User: The target is the YbbR-like protein from Desulfobacterales.

Target sequence: MLQGNLQKFADIRPKRIILRGSPGQTIKAQVEITPRIKYPFKIISAMATQRKYIKFSIADAKKSNSGSYVLTVENLKKEIGRYNDVIYLKTDSKLRPAIPIYVIGNILSIPSNREK

Starting nanobody, numbered sequentially: QVQLVESGGGLVQAGGSLRLSCAASGRTDNIRAMGWFRQAQGKEREFVATIRLSSGRTYYTNSVKGRFTISRDDATNTVYLQMNSLKPEDTAIYYCAALEGELVVPVVRPNYYDYWGQGTQVTVSS

Computed backbone of the complex, before any changes:
Amino acid sequence: MLQGNLQKFADIRPKRIILRGSPGQTIKAQVEITPRIKYPFKIISAMATQRKYIKFSIADAKKSNSGSYVLTVENLKKEIGRYNDVIYLKTDSKLRPAIPIYVIGNILSIPSNREK
Amino acid sequence: QVQLVESGGGLVQAGGSLRLSCAASGRTDNIRAMGWFRQAQGKEREFVATIRLSSGRTYYTNSVKGRFTISRDDATNTVYLQMNSLKPEDTAIYYCAALEGELVVPVVRPNYYDYWGQGTQVTVSS
């Protein structure tokens, strides 16, 4: 299944998770997932493919007719570098059993000599 | 790959007890829930009991509350179903199931689960 077809089944905002910052900083981002009314589904569980540089949590957004979910992702990388990961959301939908949420990490140093 | 192996089924008279065991092996580090489902002849597979492995929280279908207890050996990936005060309507094939990933909802439906055992027959005679 392709990224473009995903909008048919769910509103995902933002479309990907970008974790940008410096080593030692707490770097978090959130995405909200809302099933389209035409294609209702529940998110059952979530699992990251690489699991090395991120931790995450997901919960339904309480008490809205939208049935939204909030996915919060935090960077665990301690060194400068870039990484990618995918968090697969398992659903109870036969039409869309899995929803990929792409994660991009970009951990950069602050130039220390230029601050003086 | 996760493999689930059930044991402990058999024939018992009404009012009796059985203890089912389910041993999980393979790549079990992402398993977060395990549970028991049952299927009587001619019926759909139905939820019996589930346990969340991190918290130990349990859920039971109403017809077995007070009679069945799901538990886990914290040292192993083995879950148990202690079945007391058995009734003829408890007759079914009992299946162990396991679910991977961080859980969002109560996991009481068969289609939520990733891995299944082969089943063990429980027959309760009147």
């Amino acid at each position: 299944m392709l990224q473009g077809n995903l909008q048919k089944f769910a509103d995902i905002r933002p479309k990907r998770i970008i974790l940008r910052g410096s080593p030692g900083q707490t770097i978090k981002a959130q995405v909200e997932i809302t099933p389209r009314i035409k294609y209702p589904f529940k998110i059952i569980s979530a699992m990251a493919t690489q699991r090395k540089y991120i931790k995450f949590s997901i919960a339904d957004a309480k008490k809205s007719n939208s049935g939204s979910y909030v996915l919060t992702v935090e960077n665990l990388k301690k060194e400068i570098g870039r990484y990618n990961d995918v968090i697969y959301l398992k659903t109870d939908s036969k039409l869309r059993p899995a929803i990929p949420i792409y994660v991009i990490g970009n951990i950069l140093s602050i130039p220390s000599n230029r601050e003086k | 790959q996760v493999q689930l192996v059930e044991s402990g089924g058999g024939l018992v008279q009404a009012g009796g007890s059985l203890r089912l065991s389910c041993a999980a092996s393979g790549r079990t580090d992402n398993i977060r829930a395990m549970g028991w489902f049952r299927q009587a002849q001619g019926k759909e597979r139905e939820f019996v009991a589930t346990i969340r492995l991190s918290s130990g929280r349990t859920y039971y279908t109403n017809s077995v509350k007070g009679r069945f207890t799901i538990s886990r050996d914290d040292a192993t990936n083995t879950v148990y179903l202690q079945m007391n005060s058995l009734k003829p309507e408890d007759t079914a094939i009992y299946y162990c199931a396991a679910l991977e990933g961080e859980l969002v909802v109560p996991v009481v439906r068969p289609n939520y689960y990733d891995y299944w055992g082969q089943g063990t027959q429980v027959t309760v005679s009147s």

Structures and changes in binding are all predicted here, not measured.

The first variant changes the binder's L to I at position 99, in CDR3, where leucine rests against target K90. What happens?

Advisor: It is a far better predicted binder and becomes the parent sequence. I99 only grazes target I44 and K90, so contacts don't explain the gain; its branching may steady the loop.

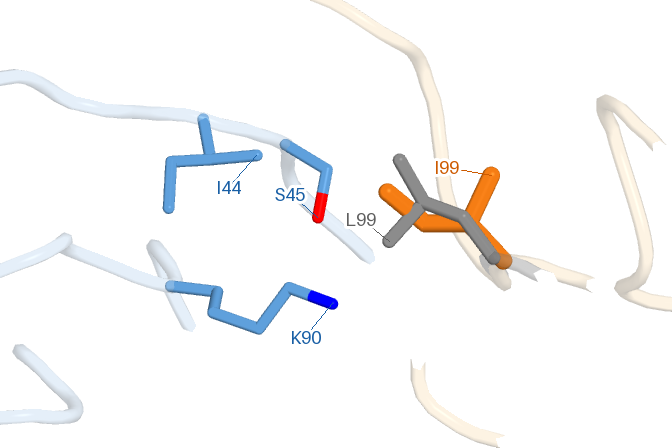
L to I at position 99 near target I44, S45 and K90, with the old side chain gray, the new orange and the target blue. Here and below, any dashes link polar atoms that lie close in one sampled model; a bond that most other predictions lack is treated as absent in the text.

User: Next come G to D at position 101 and Y to V at position 112. G101 brushes target S45, A46 and M47; Y112 contacts I44 and hydrogen-bonds to K90's backbone.

Advisor: Predicted affinity decreases sharply, and no reliable pose emerges. Aspartate may crowd glycine's space, or valine may lack tyrosine's reach.

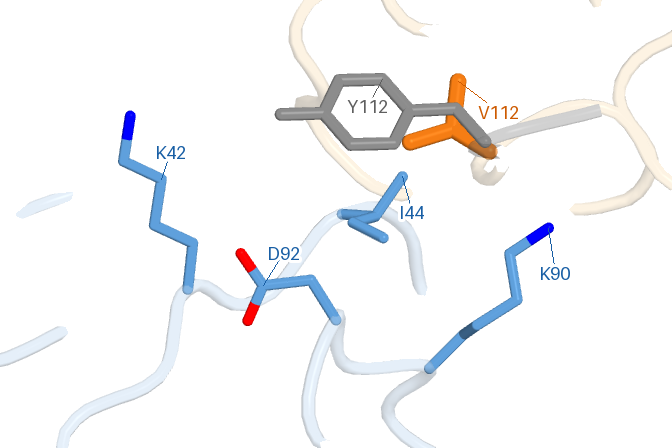
Y to V at position 112, overlaid on the parent pose near target I44, K90 and D92.

User: What about V to I at position 104 with Y to F at position 112? V104 nestles among target I43, I44, S45, I58 and Y69, pairing backbones with I44.

Advisor: The pair is predicted to diminish binding greatly, leaving the pose uncertain. Isoleucine may overfill the site, and phenylalanine lacks the hydroxyl for Y112's hydrogen bond.

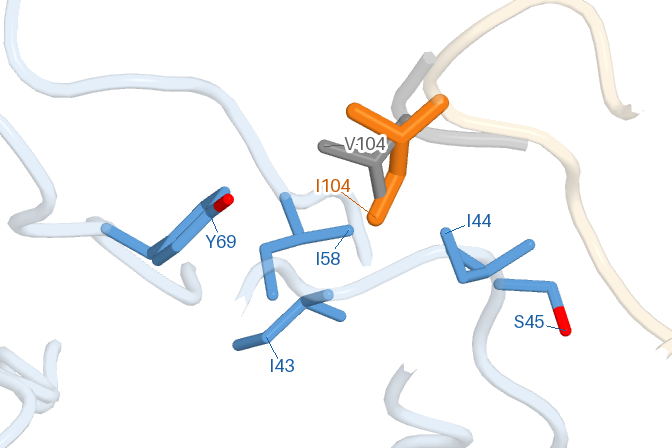
V to I at position 104, among target I43, I44, I58 and Y69.

User: Try N to W at position 30, I to W at position 99 and V to E at position 104. N30, in CDR1, touches target M47 and hydrogen-bonds to R51.

Advisor: This is a much poorer predicted binder, with no dependable placement. A charge in V104's largely hydrophobic site is probably costly, though either tryptophan could also clash.

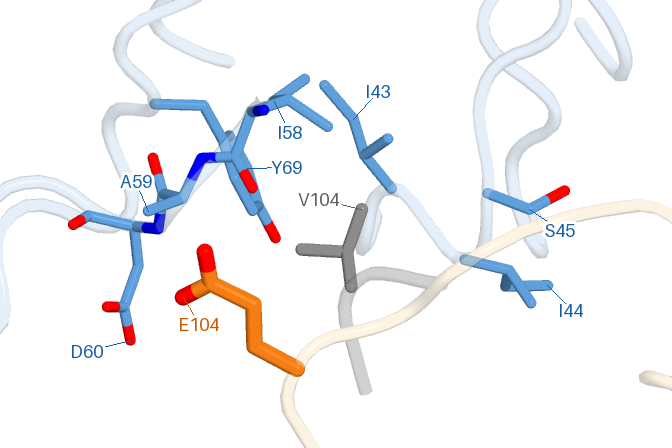
V to E at position 104, overlaid on the parent pose near target I43, I58 and Y69.

User: And E to W at position 100 with V to S at position 104? E100 hydrogen-bonds to target S45's backbone.

Advisor: Predicted affinity falls steeply, and the pose is unresolved. Small, polar serine would give up valine's packing, while tryptophan may disrupt E100's bond.

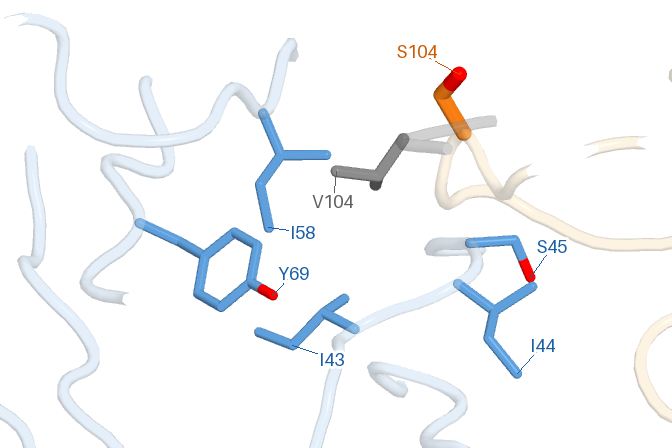
V to S at position 104, overlaid on the parent pose near target I43, I58 and Y69.

User: Suppose those sites take E to Y at position 100 and V to T at position 104, alongside G to A at position 101?

Advisor: Together they are predicted to diminish binding severely, without a trustworthy pose. Threonine has valine's shape but brings a hydroxyl into greasy surroundings; the other edits may contribute too.

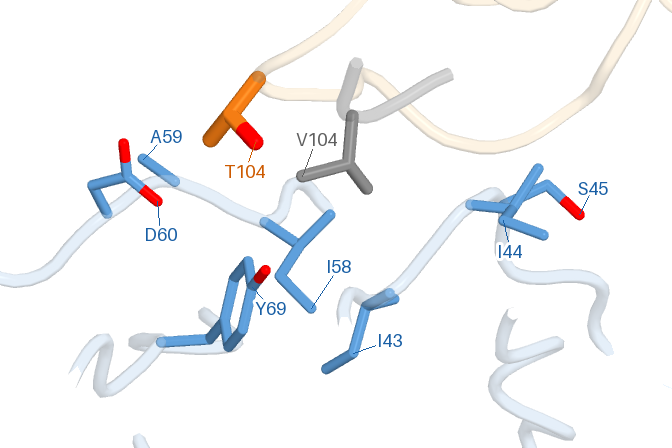
V to T at position 104, among target I43, I58 and Y69.

User: Now N to Q at position 30, L to Y at position 103 and V to Q at position 104. L103 only skims target I44 and S45.

Advisor: The result is a far poorer predicted binder that finds no convincing pose. Glutamine may be too long and polar for position 104, but the edits can't be separated.

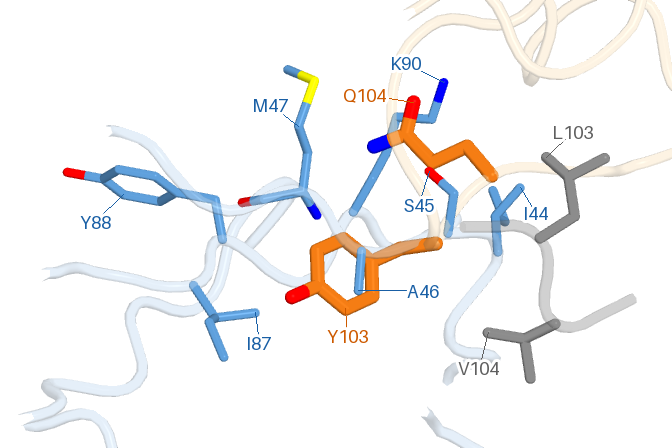
The edits at positions 103 and 104, overlaid on the parent pose near target I44, S45 and Y88.

User: How about E to L at position 102, L to E at position 103 and D to G at position 114? E102 pairs backbones with target A46 and leans on F56; D114 forms a salt bridge with K90.

Advisor: Predicted affinity drops heavily, and the placement is unclear. Glycine cannot keep the salt bridge, and the other edits may unsettle the backbone pairing.

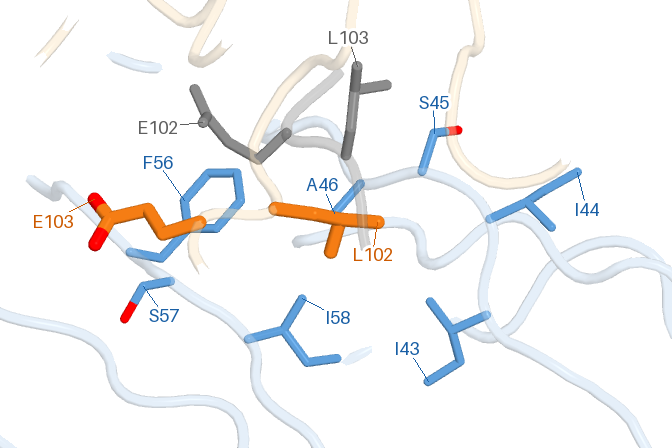
The edits at positions 102 and 103, near target I44, A46 and F56.

User: What of E to R at position 102 with Y to L at position 112, the residues touching target F56 and I44 respectively?

Advisor: These are predicted to diminish binding strongly, yielding no credible pose. The charge reversal might matter, as might losing tyrosine's ring and hydroxyl.

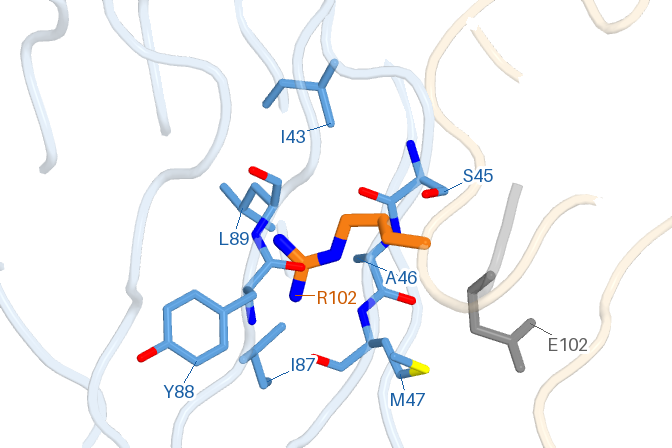
E to R at position 102, overlaid on the parent pose near target S45, A46 and M47.

User: Consider L to W at position 103, V to L at position 104 and V to E at position 105. V105 lies against target I44.

Advisor: That makes a much poorer predicted binder, its pose undetermined. Larger residues may not fit here, and glutamate is an unlikely partner for hydrophobic I44.

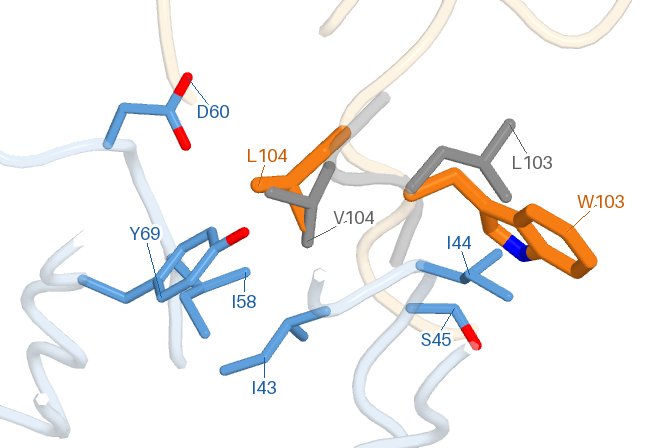
The edits at positions 103 and 104, near target I44, I58 and Y69.

User: What does L to N at position 103 do alone, given leucine's light contact with target I44 and S45?

Advisor: Predicted affinity decreases greatly, and no reliable pose remains. Such light contact hardly explains that, so this position may help shape the loop.

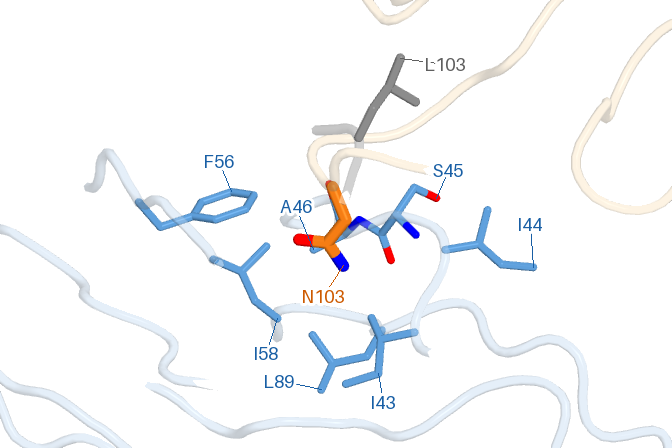
L to N at position 103, overlaid on the parent pose near target I44, S45 and A46.

User: Then N to G at position 30, which bonds to target R51, with I to L at position 99, which grazes I44 and K90?

Advisor: This variant is a far poorer predicted binder. G30 merely brushes R51, losing the hydrogen bond and M47. L99 skims S45 and K90, and V104 stops packing against S45. Both the lost CDR1 contacts and the reversal of the first edit probably contribute.

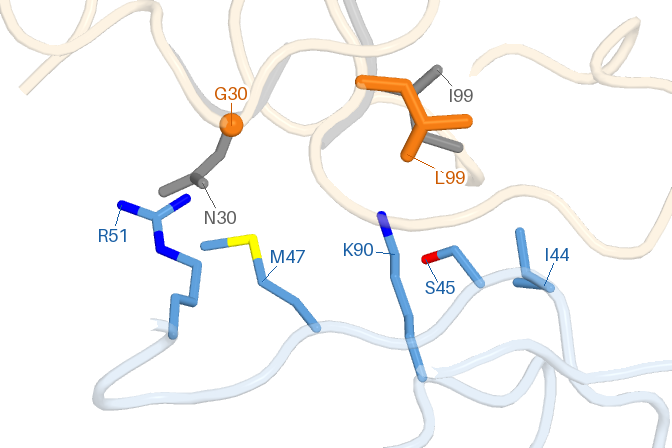
The edits at positions 30 and 99, near target M47, R51 and K90.

User: Take S to G at position 55, I to L at position 99 and L to P at position 103. S55, in CDR2, has no lasting target contact.

Advisor: The combination is predicted to boost binding and becomes the parent sequence. L99 now rests on target S45, P103 still only skims I44 and S45, and G55 makes no steady contact. Proline may hold the loop in a suitable shape, though no edit is isolated.

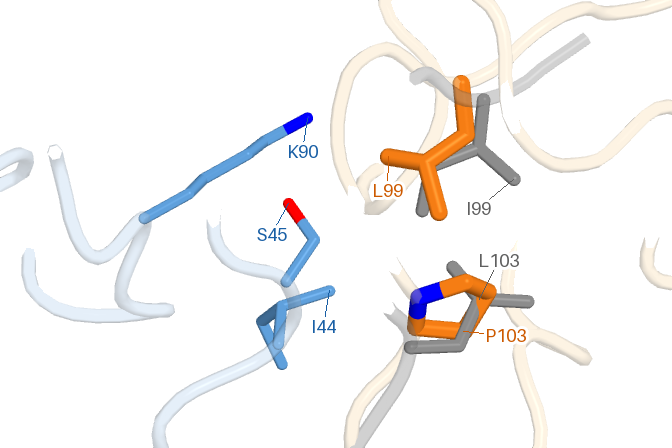
The edits at positions 99 and 103, near target I44, S45 and K90.

User: And V to P at position 105 with Y to F at position 113? V105 touches target I44; Y113 makes no consistent contact.

Advisor: Predicted affinity increases, making this the parent sequence. P105 and V104 settle against target A59, while L99 and V104 stop packing against S45. E100 gains a hydrogen bond to K90's backbone, and Y112 trades its own for one to D92. Proline may reseat the loop, though F113, still without steady contact, could help indirectly.

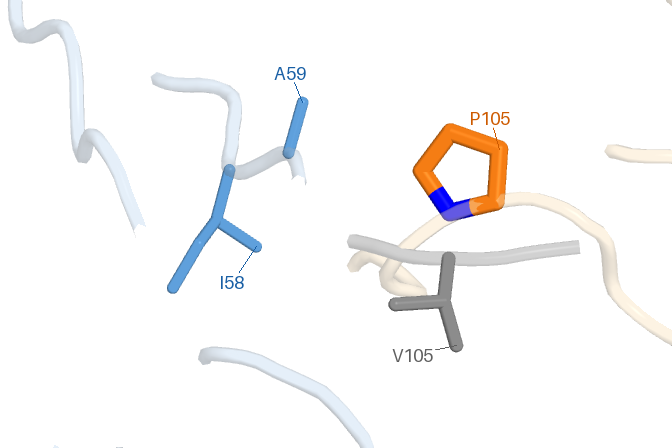
V to P at position 105 near target I58 and A59, with the old binder overlaid on the new pose.

User: What about N to V at position 30, E to Y at position 100 and E to Q at position 102? N30 bonds to target R51, E100 to S45 and K90, and E102 to A46.

Advisor: It is a poorer predicted binder. V30 loses R51 and just brushes M47; Y100 keeps S45 and meets M47 but loses K90; Q102 retains its contacts. The binder's D29 forms a salt bridge with R51, R27 brings a like charge near it, R32 touches M47, and P105 leaves A59. The lost hydrogen bonds plausibly outweigh the gains.

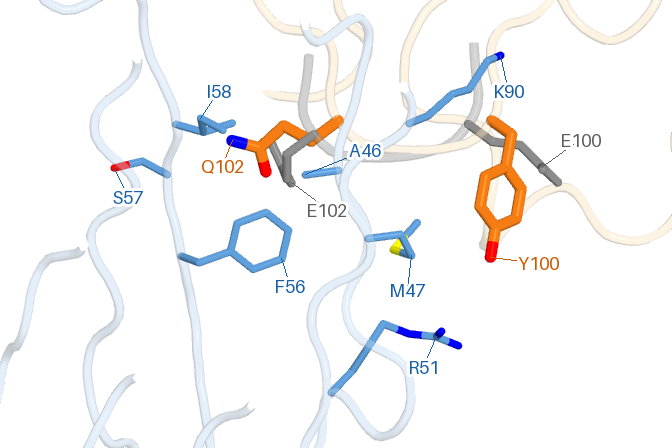
The edits at positions 100 and 102, near target A46, M47, F56 and K90.

User: Which design is best overall, and what does this target want?

Advisor: The best carries G55, P103, P105 and F113, with L99 restored, and is a far better predicted binder than the start: QVQLVESGGGLVQAGGSLRLSCAASGRTDNIRAMGWFRQAQGKEREFVATIRLSGGRTYYTNSVKGRFTISRDDATNTVYLQMNSLKPEDTAIYYCAALEGEPVPPVVRPNYFDYWGQGTQVTVSS

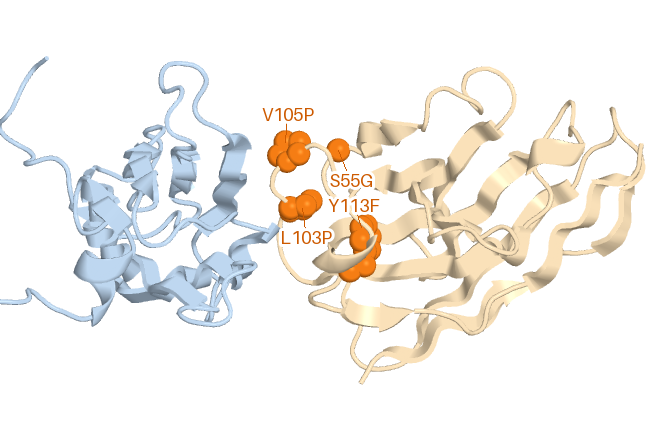
The final complex, with the target pale blue, the binder pale orange and changed side chains as orange spheres.

The predictions favor a CDR3 that pairs with the target strand at I44 and A46 through binder positions 104 and 102, apparently helped by prolines at 103 and 105. They favor compact, hydrophobic V104 against target I43, I58, A59 and Y69. Around it, polar side chains supply the anchors: N30 to target R51, acidic E100 and D114 to K90, and Y112, which also covers I44, to D92.

They disfavor asparagine at 103. Replacing N30, G101, V104 or Y112 also looks risky, although those edits only ever appear alongside others.